Antibody Fv variants against a bacterial BON domain-containing protein

The starting design was an antibody Fv that sat on a helical face and neighbouring loops of its target, a bacterial BON domain-containing protein.

Target: MDQKENQTDLKITQQIRQSVMADGSLSFTAKNVKIITAGGKVTLRGPVKTDAERSAIEAAARKVAGVSQVDNQIEVKK

Starting design: VH: EVQLVESGGGLVQPGGSLRLSCAASGFTISNYDMHWVRQAPGKGLEWVASIIVRDGGTSYADSVKGRFTISADTSKNTAYLQMNSLRAEDTAVYYCARLVVDLWNDTPRTYWGQGTLVTVSS VL: DIQMTQSPSSLSASVGDRVTITCRASQSILDDLAWYQQKPGKAPKLLIYSADKLQSGVPSRFSGSRSGTDFTLTISSLQPEDFATYYCQQGLYLPFTFGQGTKVEIK

The two are predicted to dock like this:
């Protein structure tokens, strides 16, 4: 699943990415998760180190204006 | 078969600008994170910048923040480092690298280019 | 920032010697530590990833281990081609940080 070139969706993805990159509590593994926005639905995929990281990334996505739904497919892998 | 080839280094005066290129082959950069790491003559390695190529997320070392910009052009499979307001302490060999181990397969995916020298001198 | 303290800064050893290089992280980095070899004028080459996993194509005389925040690179029988500088690198948090390096000289 790849990010579409819809400008509203792309800006949402970029805002989520910026928030994740700025969070010093997140490992680089967590910062490297895939973020896809389609019609305001955000899909999150990839490994993280802890449940706390998984939850933090979902919270970051939900804070962005225009996000109607978050599909959190992130997996915790020690 | 994975290769990273840096170019664009050279001699520049303090306050000048350079743009470094990192041409990738053997993989598609849009699926990976890309990094710049530098090494001053006779010194150790220093991380400079990273980009999450898929969506353009970036991070910078404090020593270069505001002066350097990392970017990528997926159509050319090339990453860039735009260096502005260069100082003598920026003199180094600049390597581009792919540094992250693939945690899903527990297989290393770490590769380095051969580096390009940047000399900032009057 | 996570500081990586590497020791010794240099050593001299004979072919066949067992060589040990250590790296200590200033906080937990789990096993997100890599060891690199760098020869003069060349890019770093990955030897060990995830603290103790040998990279493909690297001779089995190289090994890595972890005890808490202390990490060790061991060369079981030093060879002439092992003359190089060795670096550890933590990859858990940005900024990625490296040890100061250990120069290994062969007599």
């Amino acid at each position: 699943m790849d990010q579409k070139e819809n400008q509203t969706d792309l800006k949402i993805t970029q805002q989520i990415r910026q928030s994740v990159m700025a969070d010093g509590s997140l490992s680089f593994t967590a910062k490297n998760v895939k973020i896809i926005t389609a019609g305001g639905k955000v899909t999150l995929r990839g490994p993280v180190k802890t449940d706390a990281e998984r939850s933090a990334i979902e919270a970051a996505a939900r804070k962005v204006a225009g996000v109607s739904q978050v599909d959190n497919q992130i997996e915790v892998k020690k | 078969e994975v290769q990273l080839v840096e170019s664009g280094g050279g001699l520049v005066q303090p306050g000048g600008s350079l743009r470094l290129s990192c041409a990738a082959s053997g993989f598609t950069i849009s699926n990976y994170d890309m990094h710049w790491v530098r090494q001053a003559p006779g010194k150790g390695l220093e991380w400079v910048a990273s980009i999450i190529v898929r969506d353009g997320g970036t991070s910078y070392a404090d020593s270069v923040k505001g002066r350097f910009t990392i970017s990528a052009d997926t159509s050319k499979n090339t990453a860039y480092l735009q260096m502005n307001s260069l100082r003598a302490e920026d003199t180094a060999v600049y390597y581009c690298a792919r540094l992250v181990v693939d945690l899903w397969n527990d297989t290393p995916r770490t590769y380095w280019g051969q580096g390009t020298l940047v000399t900032v001198s009057s | 920032d996570i500081q990586m303290t590497q020791s010794p800064s240099s050593l001299s050893a004979s072919v066949g010697d067992r060589v040990t290089i250590t790296c200590r992280a200033s906080q937990s980095i789990l096993d997100d530590l890599a060891w690199y070899q760098q020869k003069p004028g060349k890019a770093p080459k990955l030897l060990i990833y995830s603290a103790d996993k040998l990279q493909s194509g690297v001779p089995s005389r190289f090994s890595g281990s972890r005890s808490g925040t202390d990490f060790t690179l061991t060369i079981s029988s030093l060879q002439p081609e092992d003359f190089a500088t060795y670096y550890c690198q933590q990859g858990l948090y940005l900024p990625f940080t490296f040890g100061q390096g250990t120069k290994v000289e062969i007599k």

Structures and binding outcomes alike were predicted from computer models, and none was measured. Numbering is sequential along each chain; binder residues are marked VH or VL, and unmarked residues are the target's.

VH D33, H35, I52 and V100 and VL L94 and F96 surrounded the target's F28. VH D55 formed a salt bridge with R17, and VL D32 another with K49. VL L92 made a backbone hydrogen bond with F28, while VH L103 and W104 lay against P47. Each variant was built on and compared with the incumbent, the best design so far.

VH I52V/L103Y with VL F96I was a large step backward in predicted binding. No reliable pose emerged. The substitutions trimmed two side chains touching F28 and enlarged one beside T29 and P47, but their effects could not be separated.

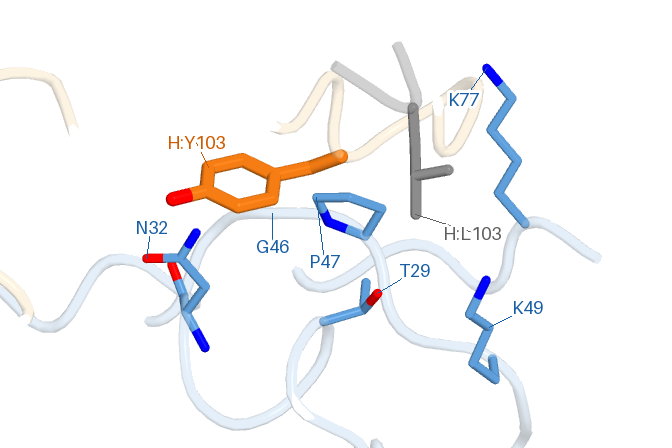
VH L103Y laid onto the earlier pose near T29, P47 and K77, with the old side chain gray, the new one orange and target residues blue. Throughout, dashed lines are the polar contacts of just the one model drawn; only those that persist from model to model count as bonds in the text.

According to the prediction, VH G57S/L103I with VL F96L made the binder far worse at holding the target. It could not be placed with confidence either. Serine added a side chain where glycine had grazed R17 and M21, and the other substitutions reshaped hydrophobic contacts with P47 and F28.

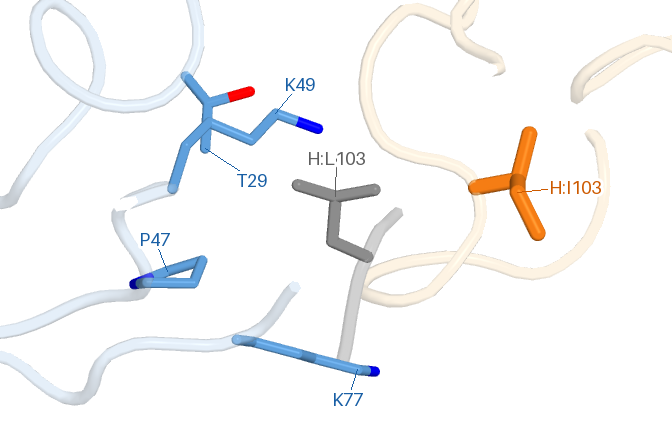
VH L103I laid onto the earlier pose near T29, P47 and K77.

The VH I52G/R54I/G57N variant lost much of its predicted affinity. Its pose was uncertain. In CDR-H2, it removed the isoleucine spanning R17, M21, F28 and N32 and replaced the arginine lying against K34, plausibly leaving the helices less well covered.

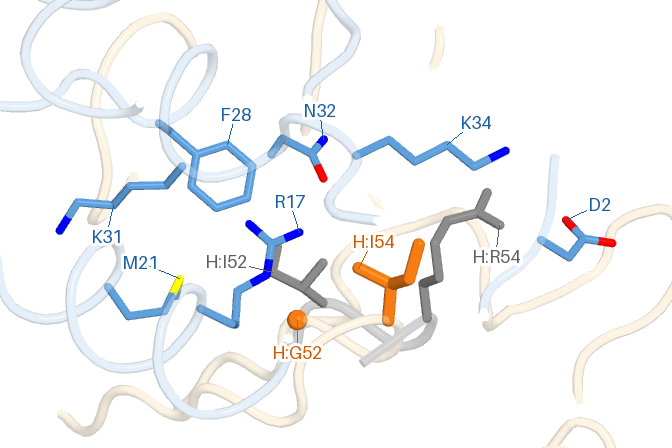
VH I52G/R54I laid onto the earlier pose near R17, M21, N32 and K34.

VH I52V with VL L94I was modelled as likely much looser than the incumbent. VL I94 still touched F28, but the pose shifted and VH V52 kept only M21 of its former partners. Valine may have been too short, although the VL substitution could also have contributed.

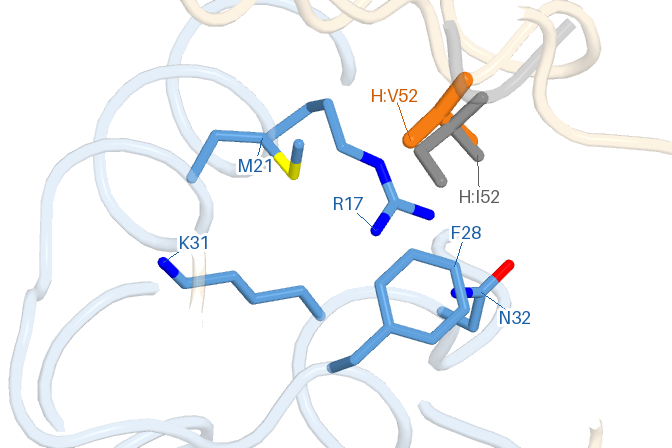
VH I52V near R17, M21, F28 and N32.

VL G91S/L92Y/F96V was expected to lower affinity sharply. These CDR-L3 positions kept their contacts, and VH L103 gained one with K49, but VH D33 and I52 came away from F28. The packing around that ring had apparently been disturbed.

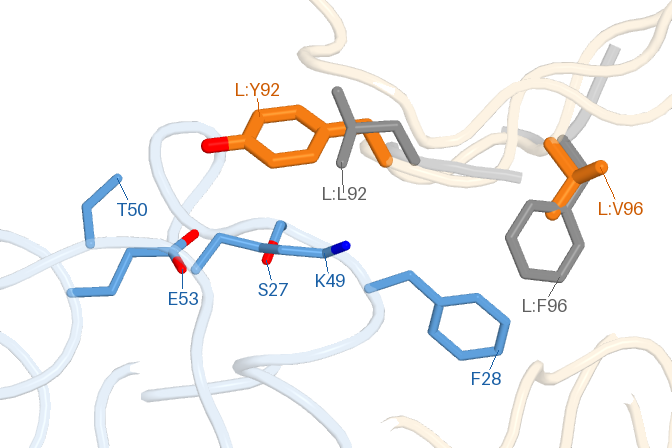
VL L92Y/F96V near S27, F28 and K49.

VH G57E/T58F/W104Y greatly decreased predicted affinity. No dependable pose was found. Larger side chains had entered beside M21, and a smaller ring replaced the tryptophan that had covered G46, P47 and E75; either change might have spoiled the fit.

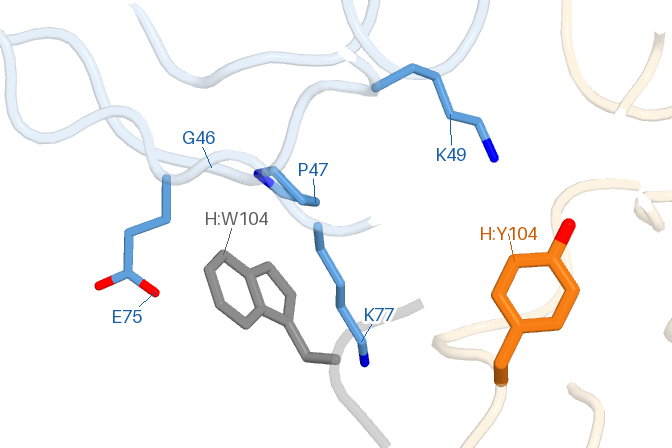
VH W104Y laid onto the earlier pose near G46, P47 and E75.

In predicted binding, VH S30R/D102E with VL Y93K was an improvement over the incumbent. Neither VH position touched the target steadily, before or after. VL Y93 had rested on L26 and S27, whereas the flexible lysine only brushed the stretch from G24 to F28. These contacts did not explain the gain. All three substitutions were carried forward.

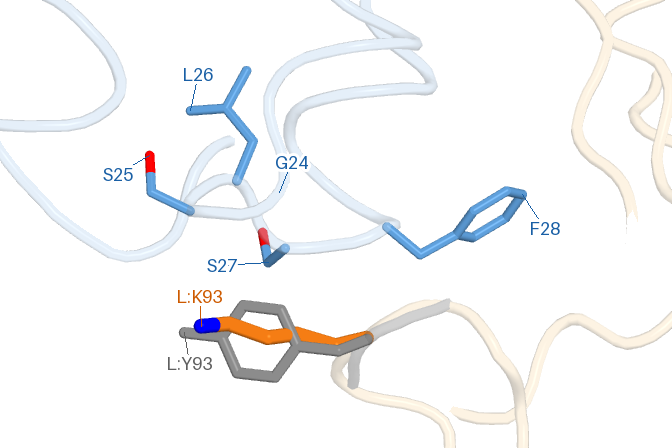
VL Y93K beside target residues G24 to F28.

VH L103G/N105D with VL L92Y was predicted to make the binder better at holding the target, and became the incumbent. VL Y92 kept the leucine's contacts with S27 and K49 and its backbone bond to F28. Neither VH position had a steady contact by now, with either side chain, but VH E102 gained a hydrogen bond to T29. Glycine may have let CDR-H3 settle differently.

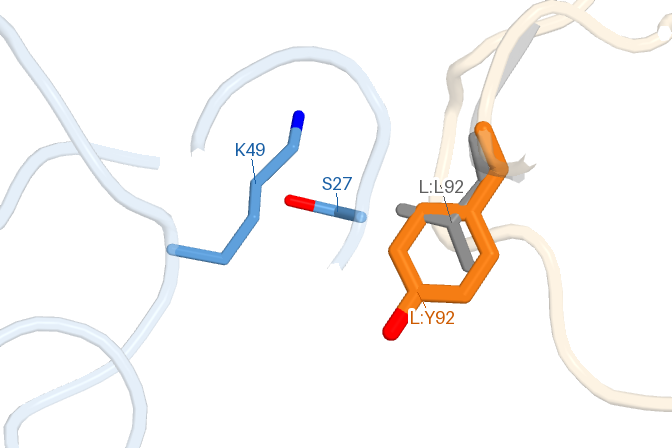
VL L92Y near S27 and K49.

The variant with VH D33L/D55Y and VL F96Y lost predicted affinity heavily. It took a different pose. VH L33 could not keep the aspartate's hydrogen bond to N32, VH Y55 traded the R17 salt bridge for a hydrogen bond, and VL Y96 left F28 and only grazed T29. Losing the acidic anchors may have let the Fv move.

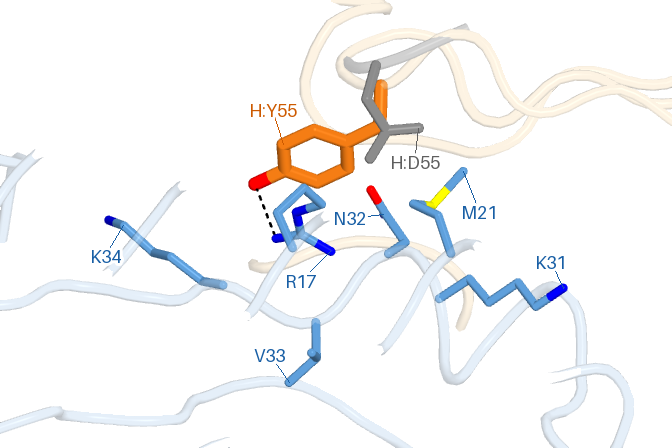
VH D55Y near R17, M21 and N32, with the old binder laid onto the new pose.

VH D55E/G57K with VL Y92F was computed as likely far looser than the incumbent. It gave no trustworthy pose. Glutamate kept the charge facing R17 but lengthened the side chain, lysine brought a potentially repulsive charge nearby, and phenylalanine removed a hydroxyl from the ring beside S27 and K49.

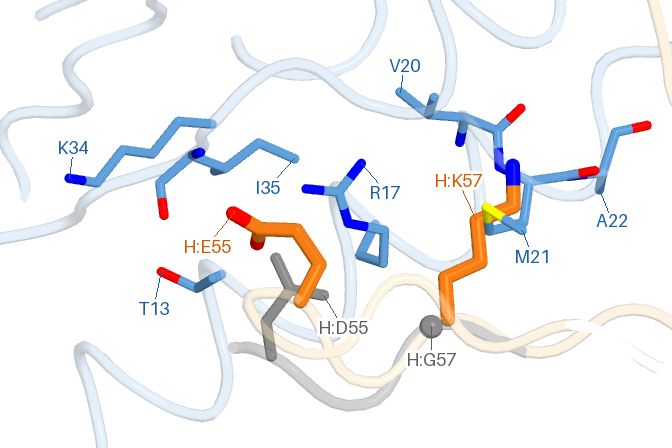
VH D55E/G57K laid onto the earlier pose near T13, R17 and M21.

VL L30D/Q55A was expected to raise affinity, and both substitutions were kept. In CDR-L1, VL D30 retained the leucine's packing on K49 and added a salt bridge alongside that of VL D32. Charge pairing was the likeliest explanation, since VL position 55 made no steady contact, though neither substitution was tried alone. VH V101 gained packing on F28 and N32, and VH E102 a backbone bond to T29. VH I52 withdrew from F28 and N32, and VH D33 stopped packing on N32.

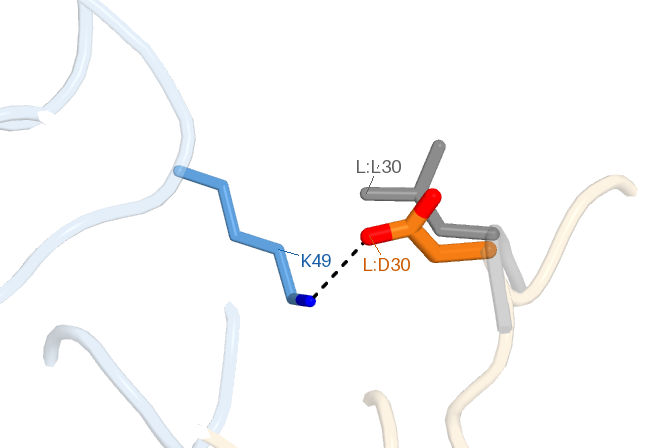
VL L30D beside K49.

VH G57N/G103S with VL Y92N strongly decreased computed affinity. VL N92 kept the backbone bond to F28 but lost the packing on S27 and K49, suggesting that a bulkier side chain mattered there. VH N57 met R17, and VH S103 lacked steady contacts. The pose shifted, pulling VH I52 off M21, VH V101 off N32 and VH E102 off T29.

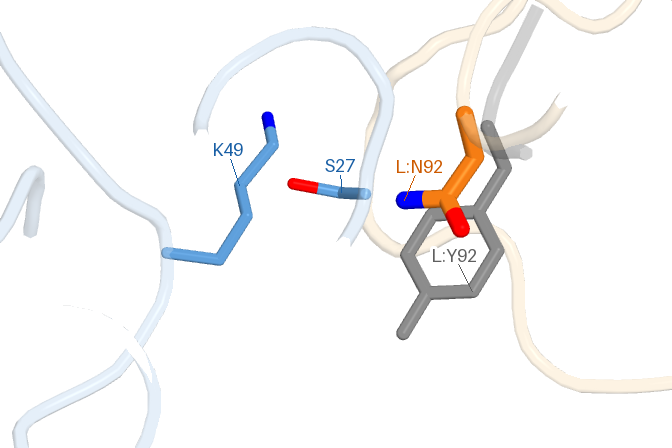
VL Y92N near S27 and K49.

VH D33T/W104M was a major setback in predicted binding. VH T33 preserved the F28 packing and N32 hydrogen bond, so suspicion fell on the methionine. In the incumbent, VH W104 lay across T29, N32, V33, G46 and P47 and hydrogen-bonded to the T29 backbone. Methionine, lacking the broad ring and its NH, touched only N32. VL D30 and K93 also lost packing on K49 and L26, respectively.

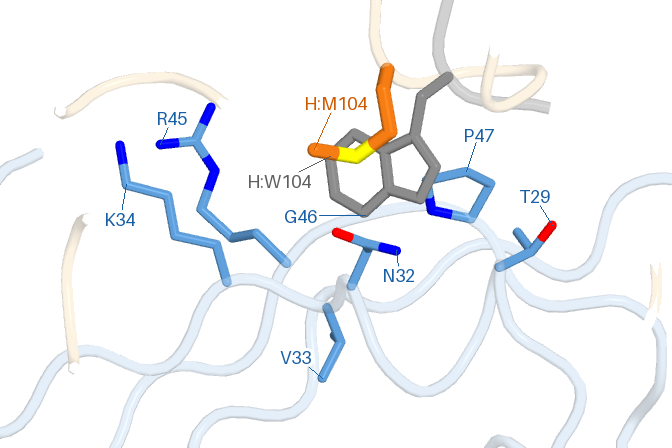
VH W104M near T29, N32, V33, G46 and P47.

By the prediction, VH G57S/V101Y/W104E left the binder much worse at holding the target. VH Y101 kept F28 and N32 and added a backbone bond to the latter, while VH S57 had no steady contact. In a different pose, VH E104 lay against Q14, away from the tryptophan's patch, which probably suited a charged side chain poorly.

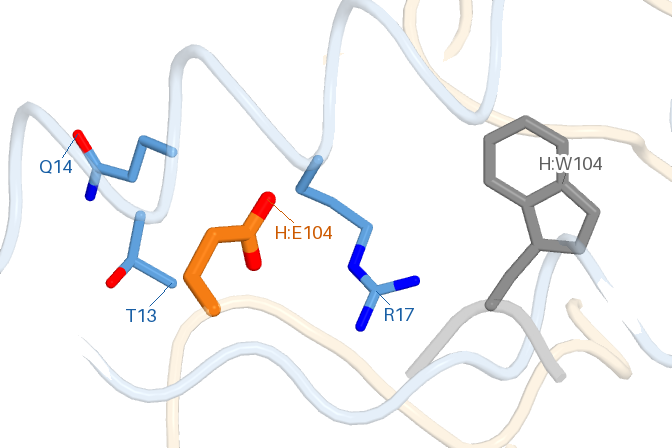
VH W104E near T13, Q14 and R17, with the old binder laid onto the new pose.

The variant with VH G103D and VL K93D suffered a large loss of predicted affinity. Its placement was unresolved. In the incumbent, VL K93 packed on L26 and hydrogen-bonded to the G24 backbone, a bond that a short acid would be unlikely to replace. VH D103 may also have restricted CDR-H3 near T29 and P47.

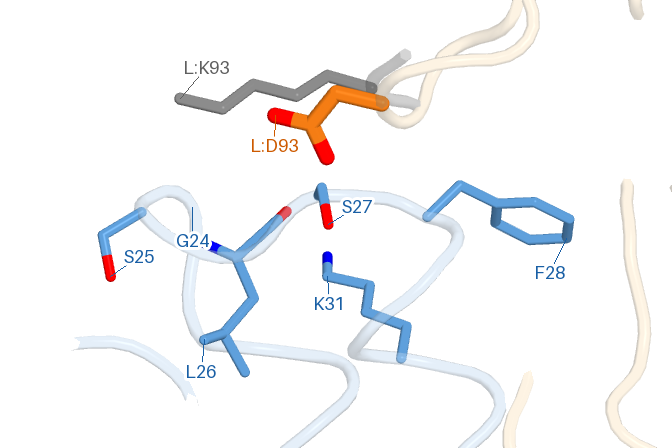
VL K93D laid onto the earlier pose near G24, S25 and L26.

VH G57A with VL D32N/G91E was modelled as likely much looser than the incumbent. VH A57 gained packing on R17 and M21, but neutral VL N32 reduced a K49 salt bridge to a hydrogen bond, and VL E91 made no steady contact. VH E102 and W104 lost their bonds to T29. These losses presumably outweighed the added packing.

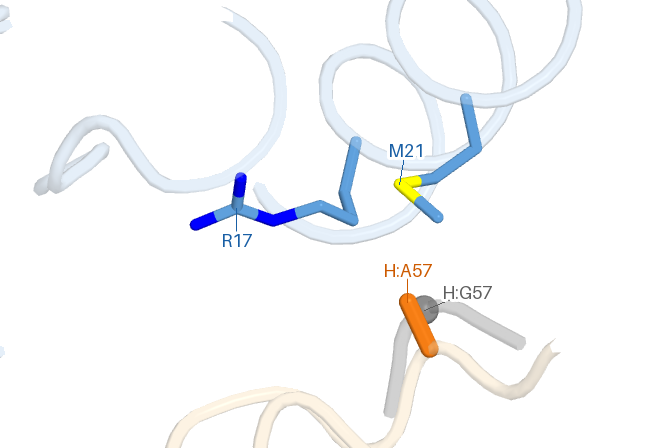
VH G57A near R17 and M21.

VH D55W/T58W was expected to lower affinity greatly. VH W55 packed on R17 and M21 but gave up the salt bridge and the T13 contact. VH W58 only skimmed M21, as threonine had, and VH I52 lost R17. Aromatic bulk seemed a poor substitute for the short acid.

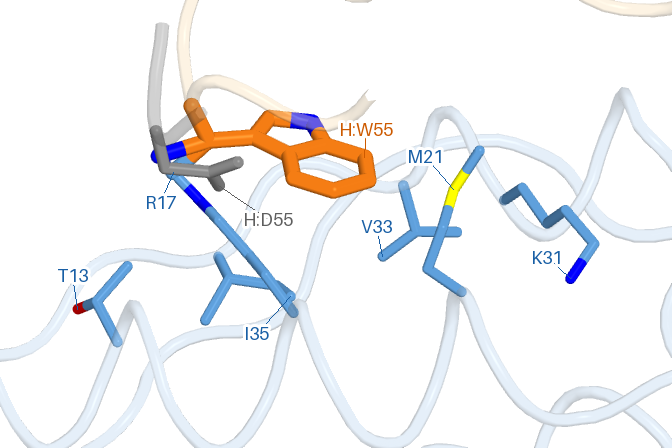
VH D55W near T13, R17 and M21.

VL G91N/F96N left predicted affinity about the same, and the incumbent stayed. VL N91 grazed F28 as glycine had, and VL N96 still packed on it, although VH W104 lost packing on T29 and VL K93 on L26. An aromatic ring at VL 96 therefore appeared dispensable, at least in this combination.

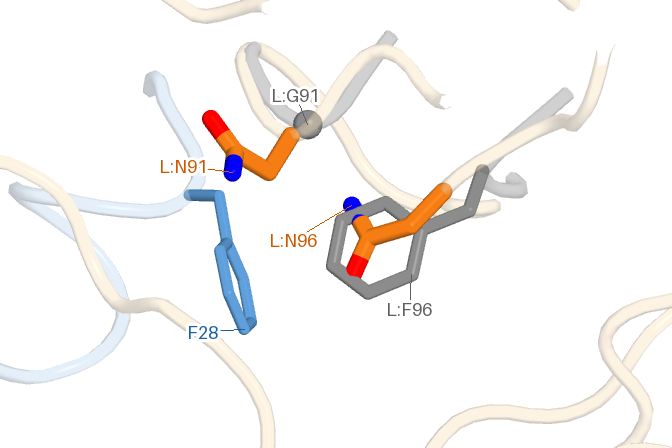
VL G91N/F96N beside F28.

The best design carried VH S30R/D102E/L103G/N105D and VL L30D/Q55A/L92Y/Y93K. It had a confidently modelled interface and was predicted to bind far better than the start.

Final design: VH: EVQLVESGGGLVQPGGSLRLSCAASGFTIRNYDMHWVRQAPGKGLEWVASIIVRDGGTSYADSVKGRFTISADTSKNTAYLQMNSLRAEDTAVYYCARLVVEGWDDTPRTYWGQGTLVTVSS VL: DIQMTQSPSSLSASVGDRVTITCRASQSIDDDLAWYQQKPGKAPKLLIYSADKLASGVPSRFSGSRSGTDFTLTISSLQPEDFATYYCQQGYKLPFTFGQGTKVEIK

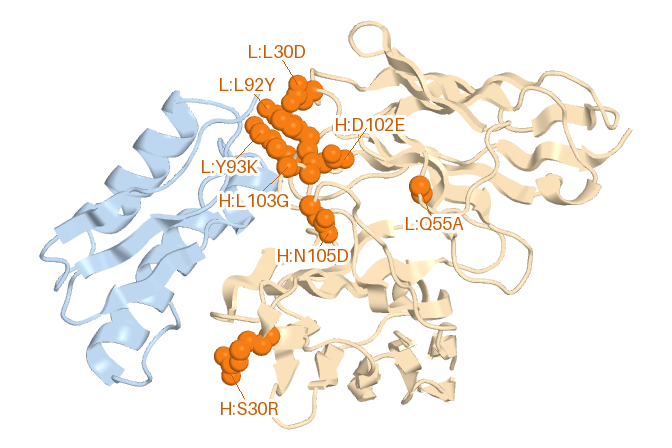
The final complex, with the target pale blue, the binder pale orange and side chains that differ from the start as orange spheres.

The predictions favored enclosing F28, here with VH D33, H35 and V101 and VL L94 and F96, and pairing the target's basic residues with short acids: VH D55 for R17, and VL D30 and D32 for K49. They also favored tryptophan at VH 104 over the patch including T29 and P47, isoleucine at VH 52 against R17 and M21, and a hydrogen-bonding side chain at VH 33 for N32. CDR-L3 did best with a bulky residue at VL 92 against S27 and K49, its backbone bonded to F28, and lysine at VL 93 reaching G24.

The predictions argued against neutralizing those acids, shrinking VH I52 or W104, or adding any side chain at VH G57, where every replacement tried belonged to a much weaker variant. Since substitutions always came in groups, these preferences remain inferences.